The target is the recombinase zinc beta ribbon domain-containing protein from Micromonospora.

Target sequence: MTTPADLDRWALRGLVHCGYCEEPMQPAQQDGQPRSYRCLSPCGRSATDANGLELMAFRTAVAARTDWGATIRRSDLTTLAADTWARIVVHGDLADVRFVPA

Starting minibinder sequence: SKELYKYYKKSLKLAKDYYKDLKEKVKGSPEGKKLFKNFEASAKDLIKELEKALKKLESGKSVSAKDQSDIFYAVQNVIAKYEAIMKVIRAD

Here is the predicted structure of the unmutated complex.
């Protein structure tokens, strides 16, 4: 079902949770729209921009670790995030994001 | 391509400036010195990637979307490490 290319496109798949309903948020992209993570439950929250969340997760993980390798690329984000965080909890937009250590 | 070239030139200068700055500042910081080797490798790898990308653009070739994303994240890696080491130096 899930291909390696899909994992690379949504590097935080399986890690992003809605801070309001506590359910996993799912990858989403409507035609012509940016990639996002969204809550499927009727909690009423807006989708969260995937590019922004992924960059925030990346920089936070790099800052939190002292043992990471020298060369880190976008293609490494899936592994980096999964090794660093158990969950990424998002309230509202990117102003209230909580990174829960693995 | 014109904007990408400017971004890569700016990023190259930033990487070189950060490397020079941290190399000097960690001299008085034992904890900073422990982290510097990883940062040094990151900065040198980024500089090499940026010089390669700039040569492609100067010869009229394009940089793939994947390479553009990887370079962008490599820049963010160097910035994040620089900031983390500076915090350690200030606490030291």
């Amino acid at each position: 079902m899930t291909t390696p290319a899909d994992l690379d496109r949504w590097a935080l798949r399986g890690l992003v949770h809605c801070g309001y309903c506590e359910e996993p948020m799912q990858p989403a992209q409507q035609d012509g729209q940016p990639r996002s993570y969204r809550c499927l439950s009727p909690c009423g929250r807006s989708a969260t921009d995937a590019n922004g969340l992924e960059l925030m997760a990346f920089r936070t993980a790099v800052a939190a670790r002292t043992d990471w390798g020298a060369t880190i690329r976008r293609s490494d984000l899936t592994t980096l995030a999964a090794d660093t965080w158990a969950r990424i909890v998002v309230h509202g937009d990117l102003a209230d994001v909580r990174f829960v250590p693995a | 391509s014109k904007e990408l070239y400017k971004y890569y030139k700016k990023s190259l200068k930033l990487a070189k400036d950060y490397y020079k700055d941290l190399k000097e500042k960690v001299k008085g910081s034992p904890e900073g010195k422990k982290l510097f080797k990883n940062f040094e490798a990151s900065a040198k790898d980024l500089i090499k990637e940026l010089e390669k990308a700039l040569k492609k653009l100067e010869s009229g070739k394009s940089v793939s979307a994947k390479d553009q994303s990887d370079i962008f994240y490599a820049v963010q890696n160097v910035i994040a490490k620089y900031e983390a080491i500076m915090k350690v130096i200030r606490a030291d």

All structures and binding outcomes here are computed predictions, not measurements.

The first step is Y73F/A80I/K81M, in the binder's helix 3. Y73 rests against target F58 and R74, while A80 and K81 touch target V62, and K81 also hydrogen-bonds to the target's G69 backbone. This variant should bind far less tightly than the starting design. It has no reliable bound model, and the three changes cannot be judged separately.

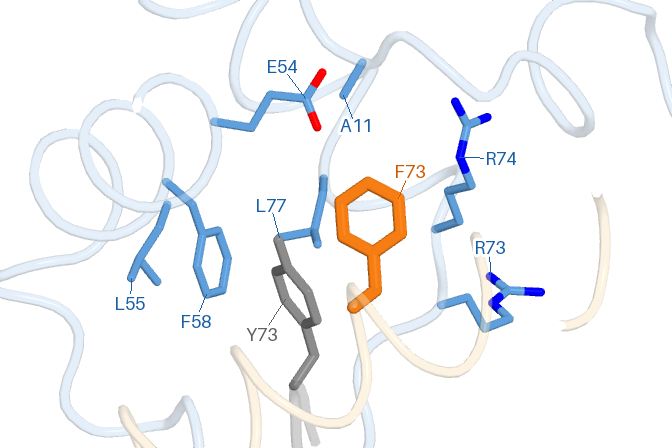
Y73F near target L55, F58 and R74, with the old side chain gray, the new one orange and target residues blue. These views use one predicted model apiece and draw its polar contacts as dashes; the description keeps to bonds found in a majority of the models.

Next, E83A removes a helix 3 glutamate that forms a salt bridge with target R59. It is a large predicted loss for binding. Alanine finds no lasting partner, the binder shifts, and its N77 loses hold of target A70 and I72. The charge pair probably helps keep the helix in position.

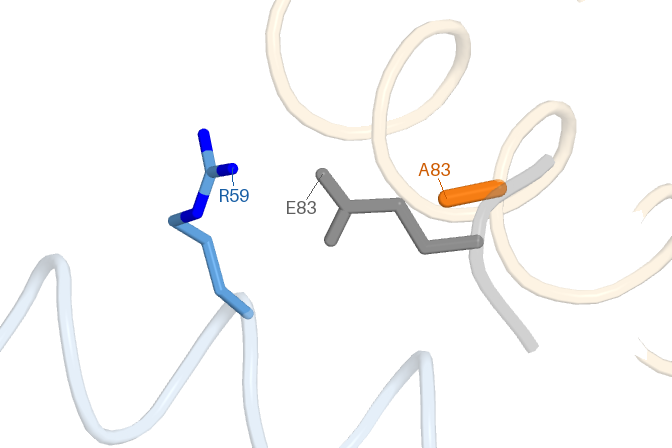
E83A beside target R59.

Y73W enlarges the ring lying against target F58 and R74. Relative to the starting design, it is predicted to give a roughly equivalent binder, and it is not kept. Tryptophan also reaches target L55 and R73. That arginine gains a salt bridge with binder D70 but sits near the positive binder K66, so the effects may cancel.

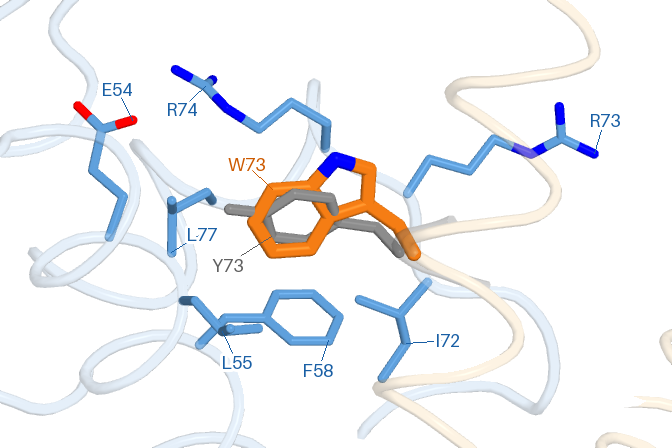
Y73W among target L55, F58, R73 and R74.

L35F/K81E changes a helix 2 leucine touching target T66, along with the lysine that meets target V62 and the G69 backbone. Applied to this binder, it yields much looser predicted binding. Both new side chains only graze the target, and binder S42, D45 and N77 lose their hydrogen bonds to target A70 and T71. One plausible cause is that glutamate cannot donate a hydrogen bond to a backbone carbonyl as lysine can.

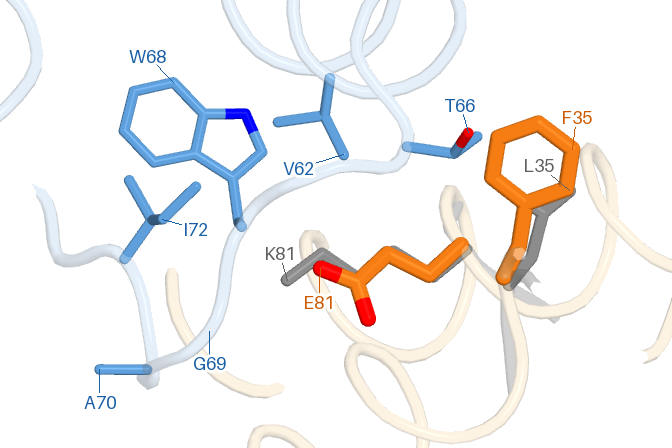
K81E and L35F near target V62, T66, W68 and G69.

A74M/A80T/K81R is confined to helix 3. A74 only brushes target I72, A80 touches target V62, and K81 bonds to the target's G69 backbone. The variant shows better predicted binding and becomes the best design so far. M74 lies against target T71 and R73, T80 covers target V62 and A63, and R81 bonds to the backbone of both target W68 and G69. Binder Y73 also gains contacts with target L55 and L77. Fuller packing and arginine's extra donors could both contribute.

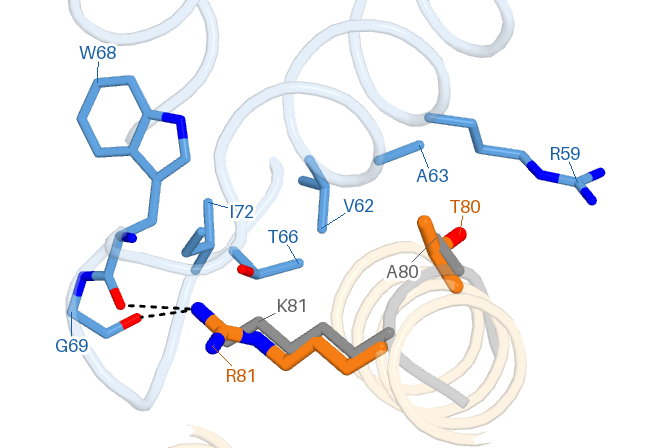
K81R and A80T with target V62, A63, W68 and G69.

On that new background comes N38E/Y73W. N38, in helix 2, bonds to the target's W68 backbone. Y73 now bonds to the target's L55 backbone and nestles among target L55, F58, R73, R74 and L77. The variant should bind far less tightly than the best design so far. W73 still packs but lacks the hydrogen bond, E38 merely skims the target loop, and binder D70 and R81 each lose a backbone bond. Y73W was neutral earlier, which casts suspicion on the glutamate, although the background has changed.

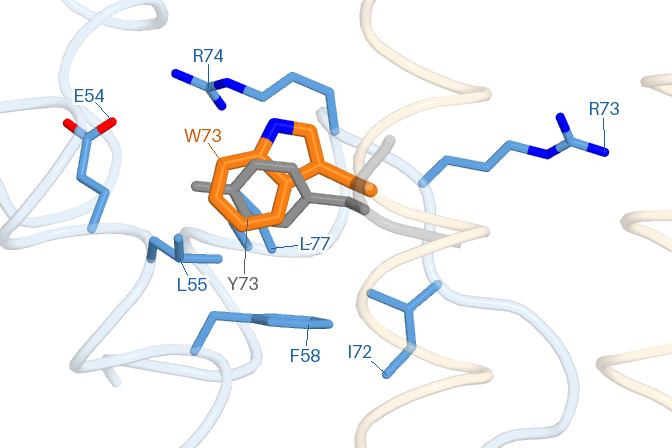
Y73W beside target E54, L55, F58, R74 and L77.

F72Q/Y73D replaces two neighboring helix 3 aromatics, F72 on target L55 and Y73 on the patch around target L55 and F58. This is a large computed loss for binding, with no dependable bound structure. Polar side chains are presumably poor cover for that hydrophobic surface.

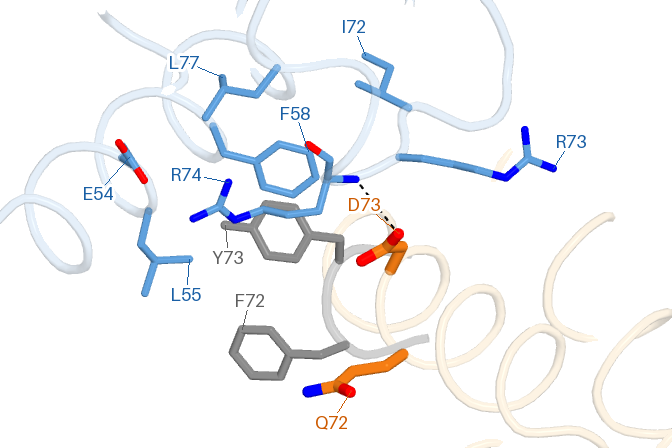
Y73D and F72Q near target L55, F58 and L77.

L35Y/D45A/Y73V alters the leucine on target T66, the helix 2 aspartate bonded to target T71, and the same tyrosine. Relative to the best design so far, it makes a far poorer predicted binder. Y35 hardly reaches target T66 and A45 has no stable contact, while V73 still packs but loses target L55. A new salt bridge from binder E49 to target R73 apparently cannot compensate.

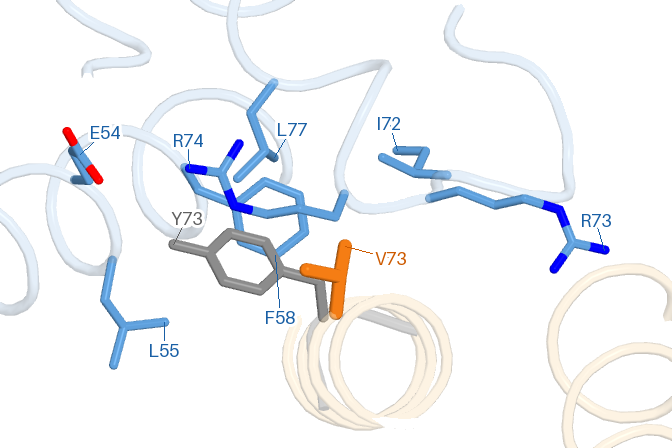
Y73V among target F58, I72, R73, R74 and L77.

D70Q changes a helix 3 aspartate that leans on target R73 and bonds to the backbone of target R74 and S75. It yields a binder modelled as about equal to the best design so far, so D70 stays. Glutamine preserves those contacts and adds a bond to target S75, while binder S69 loses touch with target R74. The negative charge seems dispensable here.

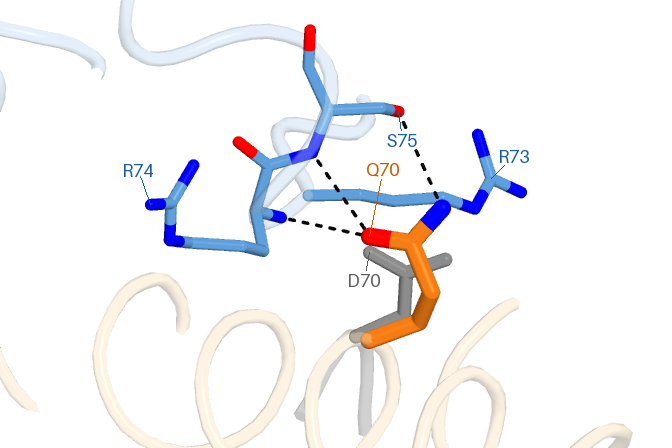
D70Q with target R73, R74 and S75.

R81S shortens the side chain that bonds to the backbone of target W68 and G69. The variant shows poorer predicted binding. Serine makes only glancing contact with target V62 and is probably too short to reach the loop.

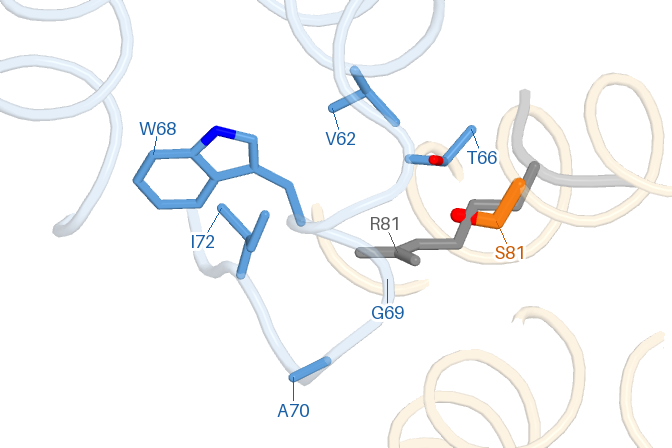
R81S near target V62, W68 and G69.

L35I swaps the leucine on target T66 for its isomer. The variant should bind about as well as the best design so far, and it is not carried forward. Isoleucine scarcely meets that threonine, suggesting that close packing here contributes little.

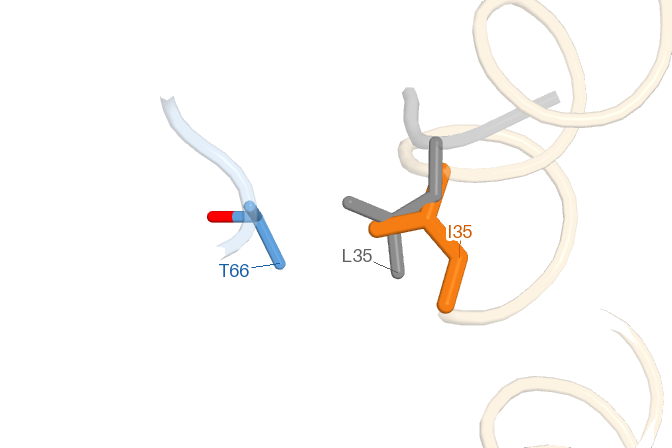
L35I beside target T66.

In D45N/S69L/N77R, the old D45 bonds to target T71, S69 in helix 3 touches target R74, and N77 contacts target F58 and bonds to the target's A70 backbone. The combination is a large predicted loss for binding. No trustworthy complex emerges. Arginine might crowd the space asparagine occupied, but any of the three changes could be responsible.

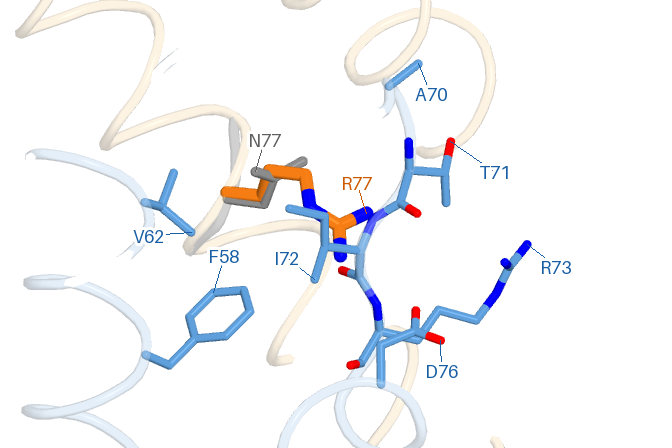
N77R laid onto the earlier design's pose, near target F58, A70 and I72.

A41K/S69A changes a helix 2 alanine at the fringe of target A70 and T71, plus the serine on target R74. Relative to the best design so far, it makes a better predicted binder, and both changes are kept. K41 rests on target A70, and A69 retains the contact with target R74. Binder N38 and R81 also close in on target A70, with R81 bonding to its backbone. A snugger fit around this loop may explain the gain, though neither change is tested alone.

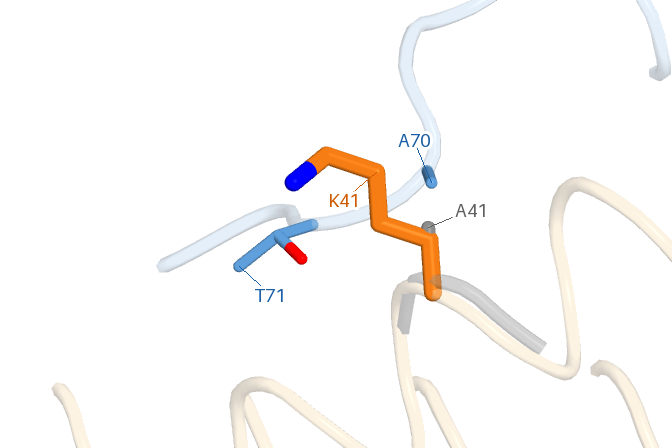
A41K beside target A70 and T71.

N77A trims the asparagine that touches target F58 and I72 and bonds to the target's A70 backbone. Applied to the updated binder, it yields about equivalent predicted binding, and N77 stays. Alanine keeps only target F58, but binder N38 gains bonds to the backbone of target T66 and W68, which may offset the loss.

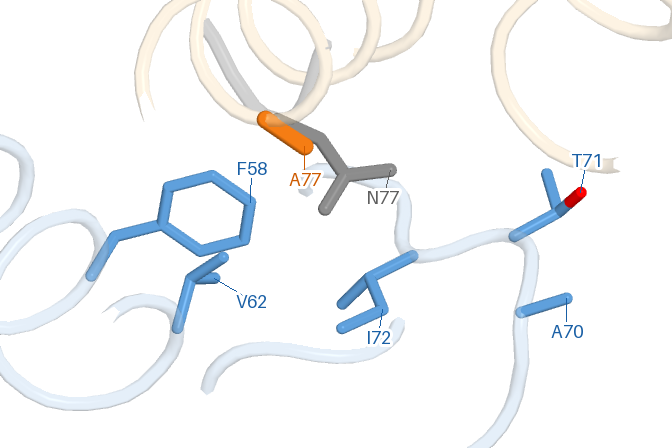
N77A near target F58, A70 and I72.

D70E/Y73S/E83D alters three helix 3 contacts: D70 with the backbone of target R74 and S75, Y73 with the target's hydrophobic patch, and E83 with target R59. The variant shows far poorer computed binding and has no reliable bound arrangement. Losing the ring is a plausible cause, although changing either acid's length could also misplace its carboxylate.

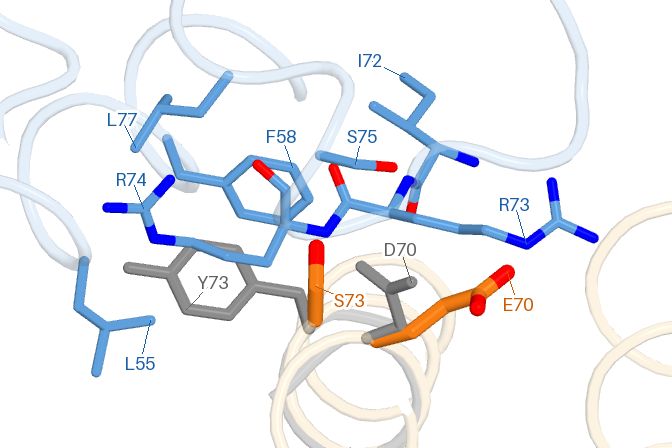
Y73S and D70E laid onto the earlier design's pose, with target L55, F58, R74 and S75.

D70S changes only the aspartate that meets target R73 and the backbone of target R74 and S75. This variant should bind far less tightly than the best design so far. Its placement is too uncertain to read contacts from. Since glutamine was tolerated, serine probably falls short in reach rather than charge.

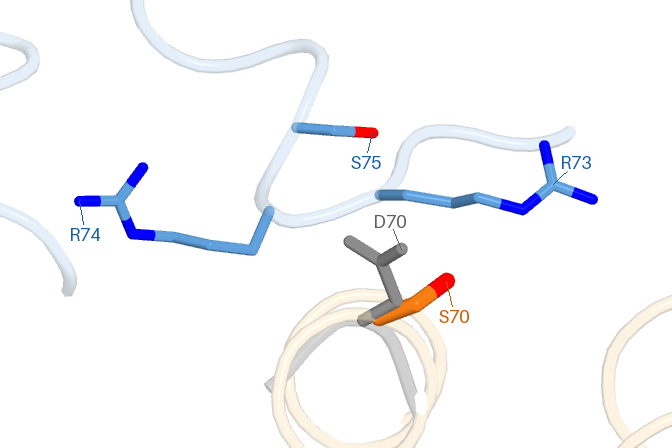
D70S laid onto the earlier design's pose, beside target R73, R74 and S75.

Y73W/I79V replaces the tyrosine bonded to the target's L55 backbone and a helix 3 isoleucine that just brushes target R59. It is a predicted loss for binding. W73 keeps much of the packing but loses that bond and target R73, and V79 has no consistent contact. Binder D70 and R81 also lose backbone bonds. The larger ring may unsettle this version of the interface, but I79V could contribute too.

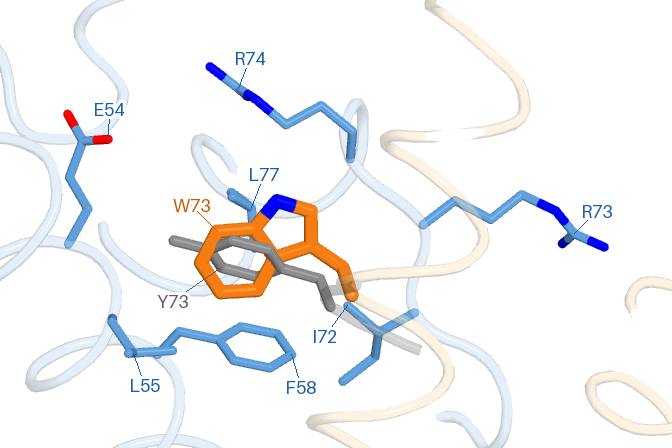
Y73W with target L55, F58, R74 and L77.

A84V enlarges a helix 3 alanine that at this stage has no persistent target contact. Relative to the best design so far, it makes a better predicted binder and is kept. Valine reaches target A63, while binder R81 settles against target V62 and T66, and binder N38 bonds to the target's T66 backbone. The added methyl groups probably fill a small gap.

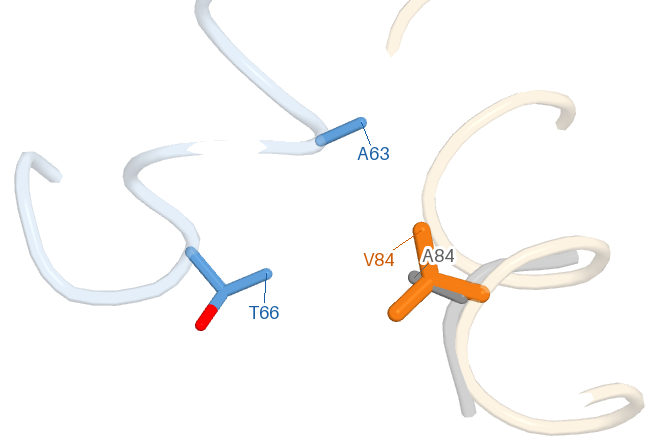
A84V near target A63 and T66.

D45E/F72D/R81V changes the aspartate bonded to target T71, the phenylalanine on target L55, and the arginine now bonded to the backbone of target T66, G69 and A70. Applied to this binder, it yields much looser predicted binding. E45 trades its hydrogen bond for a salt bridge with target R73, D72 has no stable partner, and V81 only rests against target W68. Losing both hydrophobic cover and the loop bonds likely outweighs the new charge pair.

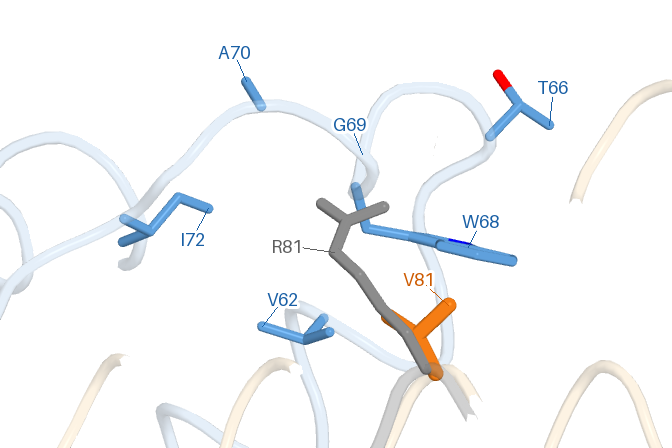
R81V among target V62, T66, W68, G69 and A70.

The best design overall carries A41K/S69A/A74M/A80T/K81R/A84V. It is predicted to bind far better than the start, and its interface is modelled with confidence.

Final sequence: SKELYKYYKKSLKLAKDYYKDLKEKVKGSPEGKKLFKNFEKSAKDLIKELEKALKKLESGKSVSAKDQADIFYMVQNVITRYEVIMKVIRAD

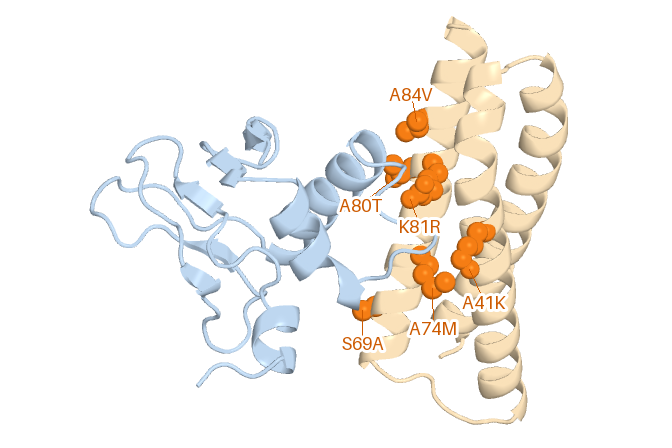
The final complex, with the target pale blue, the binder pale orange and side chains that differ from the start as orange spheres.

For this target, the predictions favor an interface carried mainly by binder helix 3. Aromatic F72 and Y73 cover the hydrophobic patch at target L55 and F58, with tyrosine adding a backbone bond that tryptophan does not make. Binder position 70 needs enough polar reach for the backbone of target R74 and S75, as aspartate and glutamine have. Position 81 suits a long hydrogen-bond donor, with arginine engaging the target loop from T66 to A70, and position 83 suits glutamate opposite target R59.

Around those anchors, the models favor valine at binder position 84 against target A63. They also favor M74, T80, K41 and A69, though these are supported only in combinations. From helix 2, N38 and D45 add hydrogen bonds to the target loop, while binder positions 35 and 77 tolerate isoleucine and alanine, respectively.

The predictions argue most directly against cutting binder positions 70, 81 or 83 down to a small side chain. On the less certain evidence of combined changes, they also disfavor acids at 38 or 81 and small or polar replacements for the aromatics at 72 and 73.